Changing a Minibinder Against a Very Short Patch Repair Protein

The target is a bacterial very short patch repair protein, possibly one domain of it. Enzymes of this family nick DNA beside T:G mismatches so that the mismatch can be repaired.

Target sequence: MLRSQAQISYNMSRIRSKGSIIERIFEAELRRQRVVYRKHCAIFGKPDFVNSKNKTAIFCDSSFWHGYKYGKTSRHRFKTNKRFWNEKIKANIERDKLVNKTLRKQGWKVFRFWDFQIKKDVGKCVAKVVKSLKVK

What does its site offer a binder? There is an aromatic patch of F64, W65, F78, F84 and W85, and a helix running through I15, I21 and I22. Around these lie positive residues (R14, R16, K18, R24, K88, K119) and a few acids (E23, D48, D115). The binder is a 65-residue minibinder of four helices, with helices 1 and 2 supplying most of its contacts.

Parent sequence at the start: MTEKQVEEAFKMALEFYKEYGIKLSFEDALLAMKKDFPDVYEFLLKQGDSGLDKLYEIYKKFQKQ

Computed backbone of the complex, before any changes:
């Protein structure tokens, strides 16, 4: 029997405070472009990053779990447990809509970036935020 | 929720990212689950090492394709 290397490398309790890889990539780029931000703010929807001065909230979303092109491709066609997983993804989509609406009603600028966008060109993603911070 | 449901979702998520040319590490796939489906992540934690072992074997097979 092969020993599981995952047990040694992936103790879940040791990684619980760590941000996802996409969040870490985004954060590094925010720092590189000298964007002022905070993490873990107690704001509805728990944005990944917040610029309080400009009331700007940033979400880094998993394209799979937050339903990128949901219903437009075959990728969310589960073999088993179809109701269970579709309900989970639909709930995320609806929650995201509610969060966007609520924050915008409160005067927040809301940015959502897909994980693949961030991985491909995080500089471009952060540049969009920076441009928005310069415009009223 | 069942171990099989978690394993199936994990497989499909890996295929989804591969389709977009994104190679997630095992840790990053778990962190993505933690971020987006905390109830699935908590269920995985309750399985202990057994749950992680099963997902890691799936991950290794996926990486060989």
């Amino acid at each position: 029997m092969l020993r599981s290397q995952a047990q040694i490398s992936y103790n879940m309790s040791r990684i619980r405070s760590k941000g996802s890889i996409i969040e870490r990539i985004f954060e590094a780029e925010l720092r590189r472009q000298r964007v002022v931000y905070r993490k873990h703010c107690a704001i509805f929807g728990k944005p990944d990053f917040v610029n309080s001065k400009n009331k700007t909230a940033i979400f880094c979303d998993s394209s799979f779990w937050h339903g990128y092109k949901y219903g437009k491709t075959s990728r969310h066609r589960f073999k088993t447990n179809k109701r269970f997983w579709n309900e989970k993804i639909k709930a995320n989509i609806e929650r995201d809509k509610l969060v966007n609406k609520t924050l915008r009603k409160q005067g927040w600028k809301v940015f959502r970036f897909w994980d693949f966008q961030i991985k491909k060109d995080v500089g471009k993603c952060v540049a969009k935020v920076v441009k928005s911070l310069k415009v009223k | 929720m069942t171990e099989k449901q978690v394993e199936e979702a994990f497989k499909m998520a890996l295929e989804f990212y591969k389709e977009y040319g994104i190679k997630l590490s095992f840790e990053d796939a778990l962190l993505a689950m933690k971020k987006d489906f905390p109830d699935v992540y908590e269920f995985l934690l309750k399985q202990g090492d057994s749950g992680l072992d099963k997902l890691y074997e799936i991950y290794k097979k996926f990486q060989k394709q």

Every structure and every verdict below is a prediction model's opinion of the interface; none of it was measured in a laboratory.

1. Q: The first candidate carries E8Q/Y17Q on the binder's helix 1 and D39Y on helix 3. How does it compare with the parent sequence?
A: Predicted binding is essentially unchanged, so the parent sequence stays. The binder's E8 hydrogen-bonds to target T80; Q8 keeps that bond and adds N81 and W85. Y17 only grazes S62 and D115, and Q17 loses even that. D39 forms a salt bridge with K88, while Y39 packs against the same lysine. Perhaps contact with K88 can take more than one form.

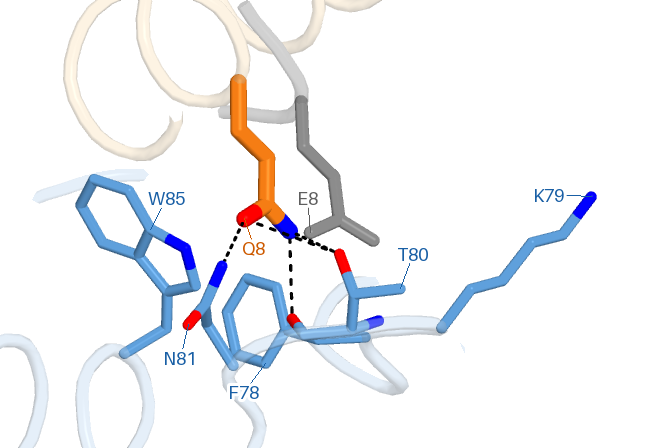
The binder's E8Q, old side chain gray and new one orange, beside target residues F78, K79, T80, N81 and W85 in blue. Dashes in these pictures mark polar contacts in a single prediction; the text goes by what most predictions agree on, which may be fewer bonds.

2. Q: Now take E8D/Y17F/E19Q, all on helix 1. Better, worse or level?
A: Level: predicted binding is about the same, and the parent sequence is kept. D8 still hydrogen-bonds to the target's T80, plausibly because it has the same charge as E8 on a shorter side chain. F17 touches D115 only lightly, and Q19 loses a faint contact with R75. Elsewhere the binder's L24 now packs against I21.

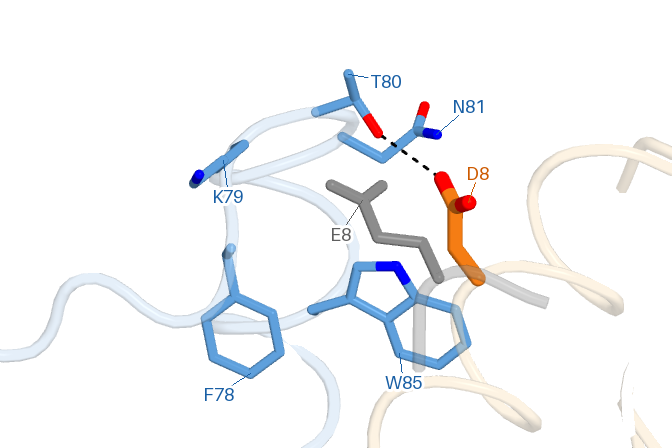
The binder's E8D beside target residues F78, K79, T80, N81 and W85.

3. Q: What follows from Q5V on helix 1, K35I on helix 2 and D39W on helix 3?
A: This candidate is predicted to bind far worse, and it is dropped. In the parent sequence, K35 forms salt bridges with the target's E23 and D48 and hydrogen-bonds to the backbone of C60. Q5 packs on F84, and D39 pairs with K88. The candidate's predicted placement is too uncertain for new contacts to be read. Isoleucine has no charge to offer two acids, which may contribute, but the three mutations cannot be separated.

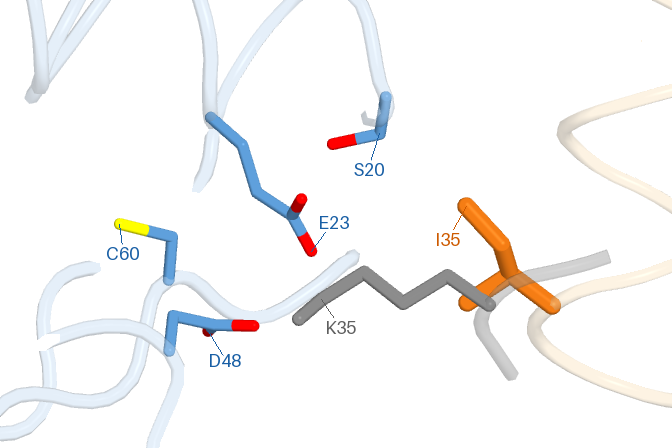
The binder's K35I beside target residues S20, E23, D48 and C60.

4. Q: Suppose position 35 becomes acidic instead, in Y17H/K35E/L44I. What does the model say?
A: It is inferior to the parent sequence by the predicted score, so the parent sequence remains. Again the placement is too unsure to show what the new side chains do. Before the change, K35 holds E23 and D48, Y17 makes only slight contact, and L44 has no steady target contact. A likely factor is that E35 would set a negative charge against two negative residues, though its companions are not excluded.

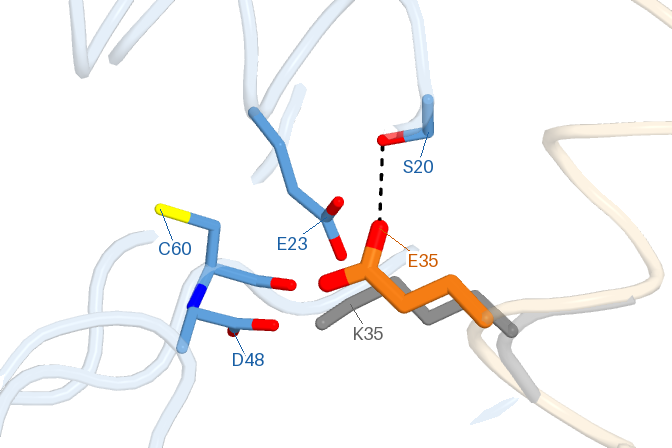
The binder's K35E beside target residues S20, E23, D48 and C60.

5. Q: M1I/Q5Y/Y41L alters the binder's first residue, helix 1 and helix 3. Does the balance shift?
A: Hardly; predicted binding is roughly unchanged and nothing is carried forward. I1 loses M1's packing on the target's F84. Y5 packs on F84 and W85, and its backbone hydrogen-bonds to W85. L41 packs on R16. Meanwhile D39 loses its salt bridge with K88, and K35 its bond to C60. Aromatic Y5 suits an aromatic patch, which may offset some of the losses.

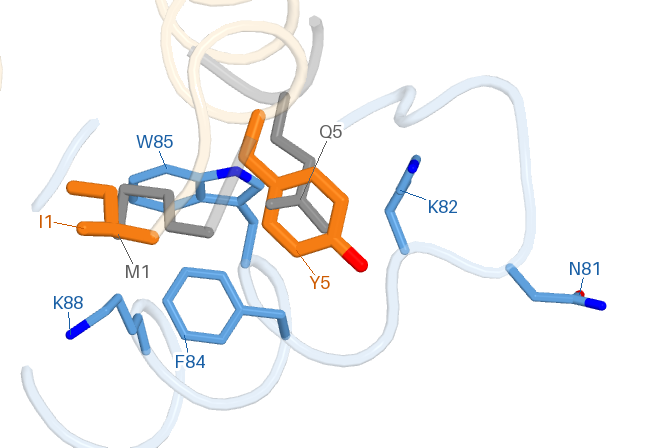
The binder's M1I and Q5Y beside target residues N81, K82, F84, W85 and K88.

6. Q: Next come A13I/Y20L on helix 1 and K34R on helix 2. Where does this candidate land?
A: It is predicted to bind far better, and it becomes the new parent sequence. Y20 packs on the target's F116; L20 packs on both D115 and F116. K34 hydrogen-bonds to the backbone of R16, whereas R34 reaches the backbones of I15, R16 and K18. Position 13 has no steady target contact before or after. Arginine's larger polar group can make more hydrogen bonds, a plausible help, but no single mutation can claim the gain.

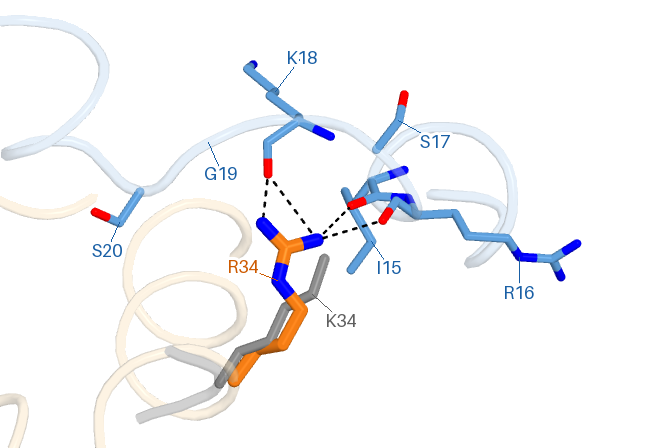
The binder's K34R beside target residues I15, R16, S17, K18, G19 and S20.

7. Q: In this new parent sequence, what do E8Y, E27D on helix 2 and Y56E on helix 4 do?
A: Predicted binding stays about where it was, so the mutations are not kept. E8 now hydrogen-bonds to the target's T80, N81 and W85; Y8 instead packs on F78, T80 and W85 and bonds to the backbone of K79. E27 pairs with K18, while D27 pairs with R14. E56 loses a light touch on I8. Keeping a negative charge at 27 probably matters here, since positive partners lie close by.

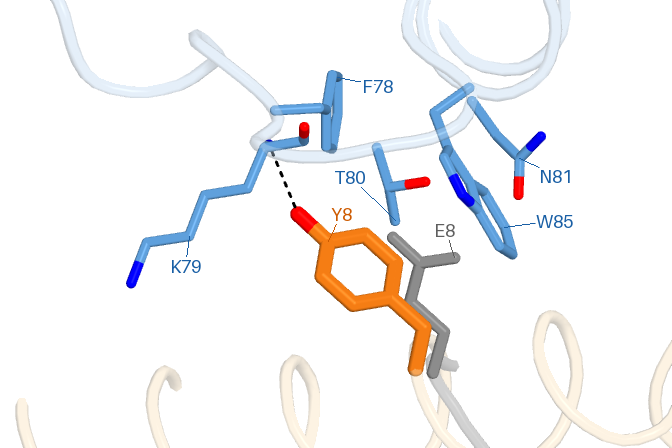
The binder's E8Y beside target residues F78, K79, T80, N81 and W85.

8. Q: What about E8H/L20R on helix 1 with D49L on helix 4?
A: The candidate is far inferior by the predicted score, and the parent sequence stands. H8 keeps W85 but loses its bonds to T80 and N81. L20 packs on the target's D115 and F116; R20 forms a salt bridge with D115, yet sits near the like-charged R75. L49 gains packing on I8. Repulsion from R75 is one possible cost, though the trio leaves the blame unsettled.

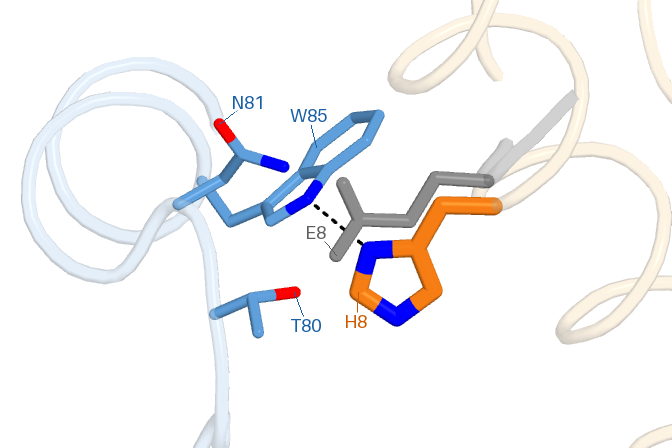
The binder's E8H beside target residues T80, N81 and W85.

9. Q: Consider E8D again, now joined by L45Q on helix 3 and L52Q on helix 4. Is anything lost?
A: Little, by the prediction: binding is about unchanged, and the parent sequence is retained. D8 only skims T80, N81 and W85, where E8 had bonded to all three. Q45 barely meets the target's M12, which L45 had packed against, while Q52 still packs there. The contacts thin out without a matching drop in the score, and they do not explain why.

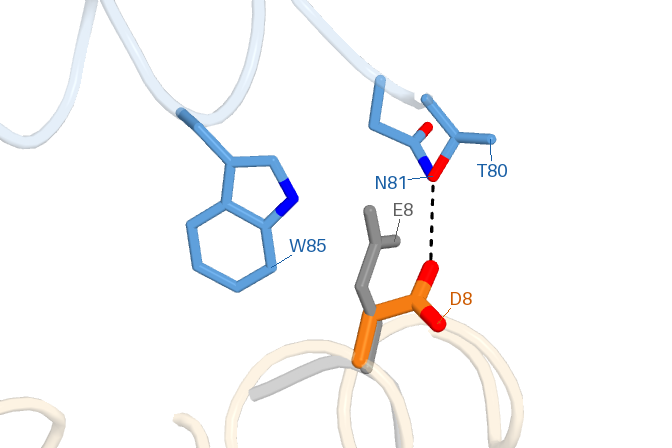
The binder's E8D, in the later parent sequence, beside target residues T80, N81 and W85.

10. Q: F16N sits on helix 1, L31I on helix 2, and F37L in the loop after it. What is the verdict?
A: Predicted binding is improved, and all three mutations enter the parent sequence. N16 still packs on the target's F64 but leaves D115. I31 keeps I15 and K18 and adds S20; L37 keeps W65 and W85 and adds K88. The binder's M12 also gains F64, and Y41 gains I15. Positions 31 and 37 stay hydrophobic, which suits their largely nonpolar neighbors, but the source of the gain is not isolated.

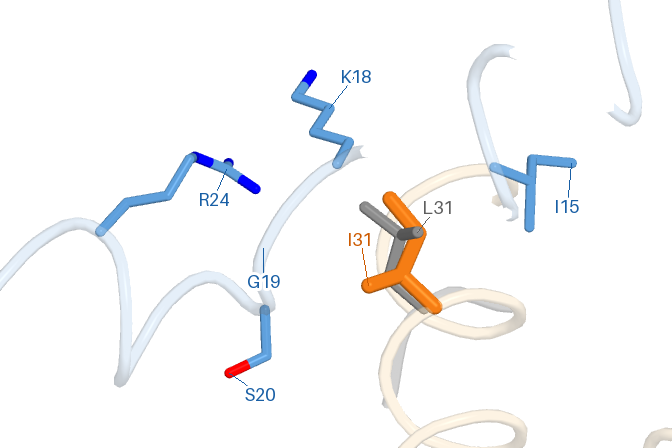
The binder's L31I beside target residues I15, K18, G19, S20 and R24.

11. Q: With that parent sequence, how do L20Y, L24A in the following loop and D28Q on helix 2 fare?
A: They are predicted to bind worse, so they go no further. L20 packs on the target's D115 and F116; Y20 gives up both and hydrogen-bonds to S63, while the backbone bond to K119 survives. A24 touches I21 as lightly as L24 did. D28 has a salt bridge with R24, but Q28 packs on I21 instead. Losing a charge opposite R24 may hurt, as may the change at 20.

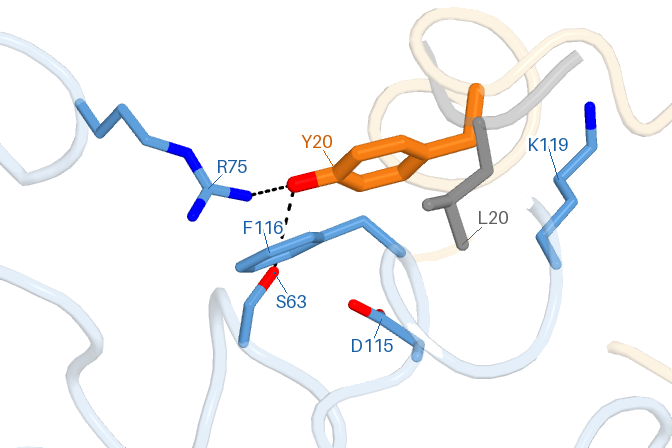
The binder's L20Y beside target residues S63, R75, D115, F116 and K119.

12. Q: N16H, Y41F and L52F fall on helices 1, 3 and 4. Does the candidate move ahead?
A: No, nor does it fall behind: predicted binding is much the same, and the parent sequence holds. H16 packs on the target's F64 as N16 did and adds a hydrogen bond to D115. F41 stays on I15, and F52 reaches Y10 as well as M12. Against this, E27 loses its salt bridge with K18. Perhaps these gains and that loss roughly cancel.

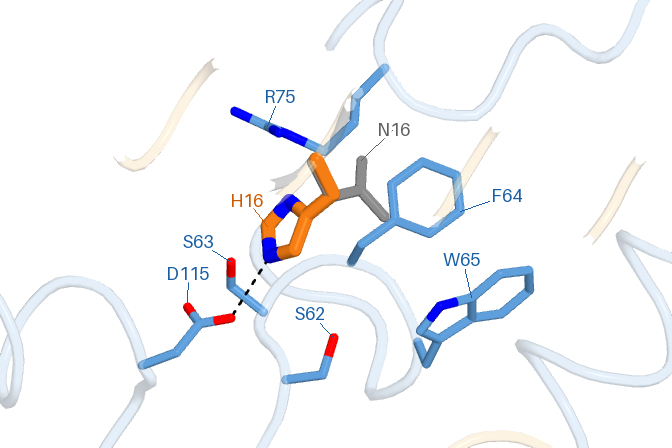
The binder's N16H beside target residues S62, S63, F64, W65, R75 and D115.

13. Q: Can histidine stand in at position 35, in L30F/K35H/D49L?
A: By the prediction it can, at least in this company: binding is about unchanged, though the parent sequence is not replaced. H35 packs on the target's E23 and hydrogen-bonds to D48, in place of two salt bridges and the bond to C60. F30 loses I15, while L49 packs on M1, Q5 and I8. Histidine is still polar enough to bond with an acid, which may be why it is tolerated.

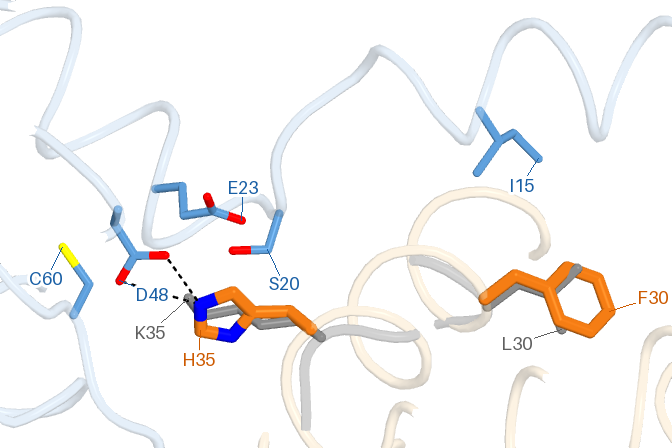
The binder's L30F and K35H beside target residues I15, S20, E23, D48 and C60.

14. Q: K35R/D36E on helix 2 and L37Y in the loop are mild changes on paper. Are they mild to the model?
A: Not quite; predicted binding is reduced, and the parent sequence stays. Yet R35 keeps the salt bridges with the target's E23 and D48 and the bond to C60. E36 still packs on W65, and Y37 still meets W65, W85 and K88. M1 loses F84, while E19 gains a salt bridge with R75. The listed contacts do not account for the drop.

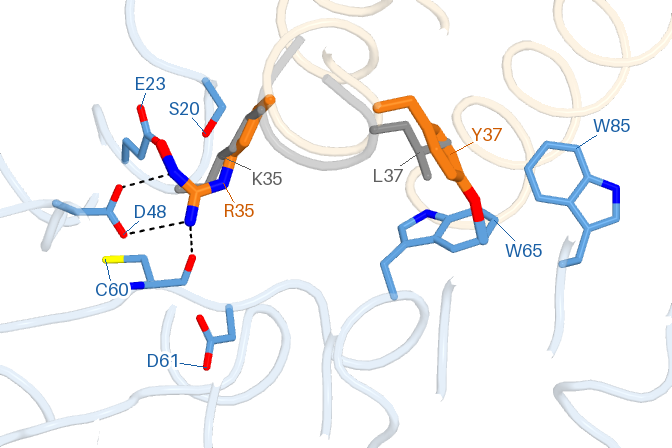
The binder's K35R and L37Y beside target residues S20, E23, D48, C60, D61, W65 and W85.

15. Q: What becomes of L20M, R34Q and L37R together?
A: The model calls it a draw: predicted binding is about the same, and nothing is adopted. M20 packs on the target's I22, D115, F116 and K119, and retains the backbone bond to K119. Q34 keeps only packing on R16, without R34's three backbone bonds. R37 stays on W65 but sits near K88, a like charge. Methionine is nonpolar like leucine, so it plausibly fills the same role at 20.

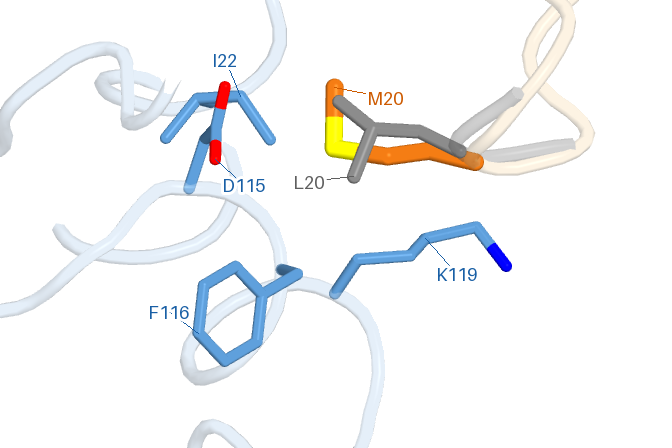
The binder's L20M beside target residues I22, D115, F116 and K119.

16. Q: And N16S/L20M on helix 1 with D28E on helix 2?
A: Predicted binding is again about unchanged, so the parent sequence carries on. S16 packs on the target's F64, M20 repeats L20's contacts with D115, F116 and K119, and E28 keeps the salt bridge with R24. Each replacement resembles the original in polarity or charge, which probably explains the steadiness.

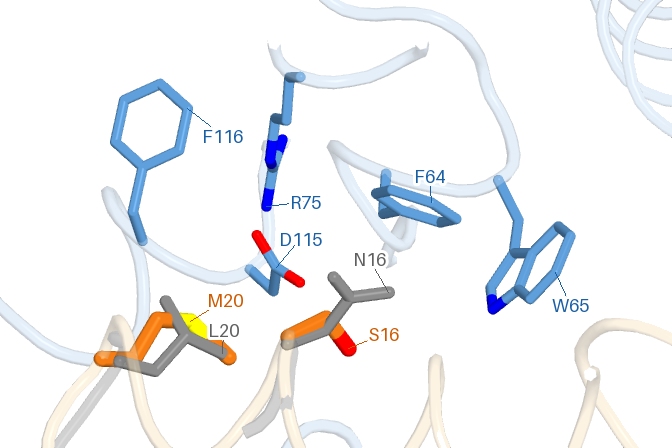
The binder's N16S and L20M beside target residues F64, W65, R75, D115 and F116.

17. Q: M12L lies on helix 1, R34Y and K35P on helix 2. What is the result?
A: The candidate is predicted to bind worse and is set aside. L12 packs on the target's F64, W65, F78 and W85, just as M12 does. Y34 keeps R16 but loses the bonds to the backbones of I15, R16 and K18. P35 merely grazes E23, with K35's salt bridges gone. Proline has no charge for E23 and D48, a likely part of the loss, though not an isolated one.

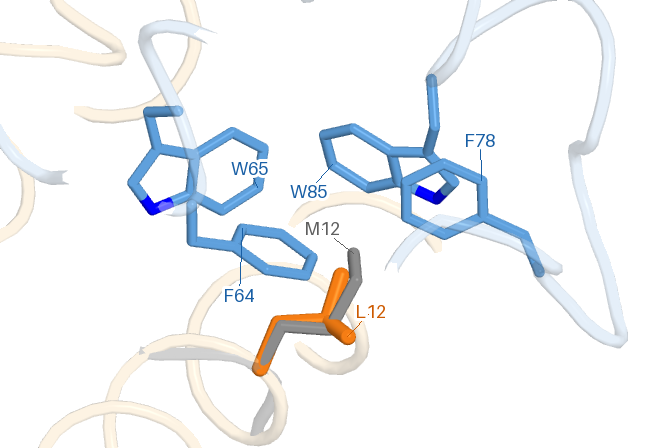
The binder's M12L beside target residues F64, W65, F78 and W85.

18. Q: Finally for this parent sequence, what do R34N, D49P and L52M bring?
A: Neither gain nor loss of note: predicted binding is about the same, and the parent sequence remains. N34 packs on the target's I15 but makes none of R34's backbone bonds. P49 packs on I8, and M52 loses steady contact with M12. The lost bonds at 34 apparently cost little here, or are offset elsewhere; the contacts do not say which.

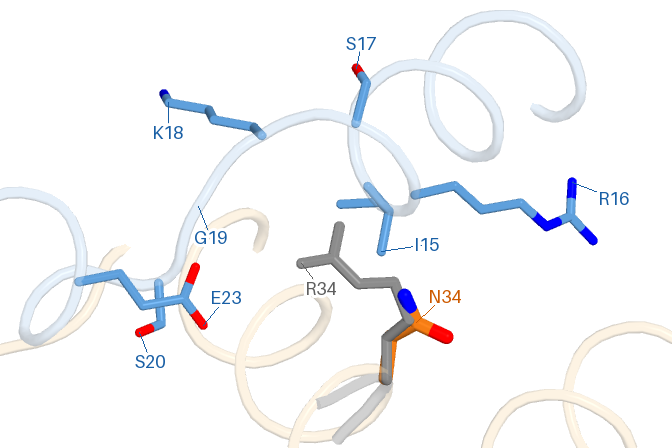
The binder's R34N beside target residues I15, R16, S17, K18, G19, S20 and E23.

The best design overall is therefore the parent sequence from candidate 10, which carries A13I/F16N/Y20L/L31I/K34R/F37L relative to the start. It is predicted to bind far better than the starting design, with a confident modelled interface.

Final sequence: MTEKQVEEAFKMILENYKELGIKLSFEDALIAMRKDLPDVYEFLLKQGDSGLDKLYEIYKKFQKQ

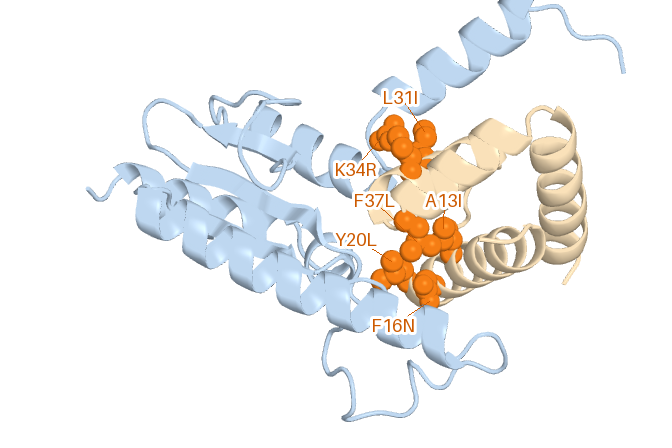
The whole final complex, target pale blue and binder pale orange, with the side chains that differ from the start shown as orange spheres.

What, then, does this target want from a binder? The predictions favor a polar side chain at position 35 that can engage the target's E23 and D48. Lysine serves, and histidine is tolerated; isoleucine, glutamate and proline all appear in weaker candidates. Arginine does too, despite unchanged contacts, so charge is not the whole story. At 28, an acid facing R24 is favored: glutamate holds level, while glutamine appears in a weaker group. At 27, either acid can pair with R14 or K18.

Position 20 favors leucine or methionine beside D115 and F116; arginine and tyrosine are best avoided there, though neither was tested alone. M12 lies on the aromatic patch of F64, W65, F78 and W85, where a nonpolar side chain fits. Position 31 suits isoleucine near I15, and 37 suits leucine near W65 and W85, although arginine at 37 also held level.

Other positions look more forgiving. Position 8 accepts several polar side chains near T80 and W85, and 16 accepts small polar ones or histidine against F64. At 34, arginine's backbone bonds arrived with a large predicted gain, yet glutamine and asparagine cost little. Around M12 and I8 of the target, positions 45, 49 and 52 tolerate varied replacements. Since mutations came in groups, these are leanings in the predictions, not proven rules.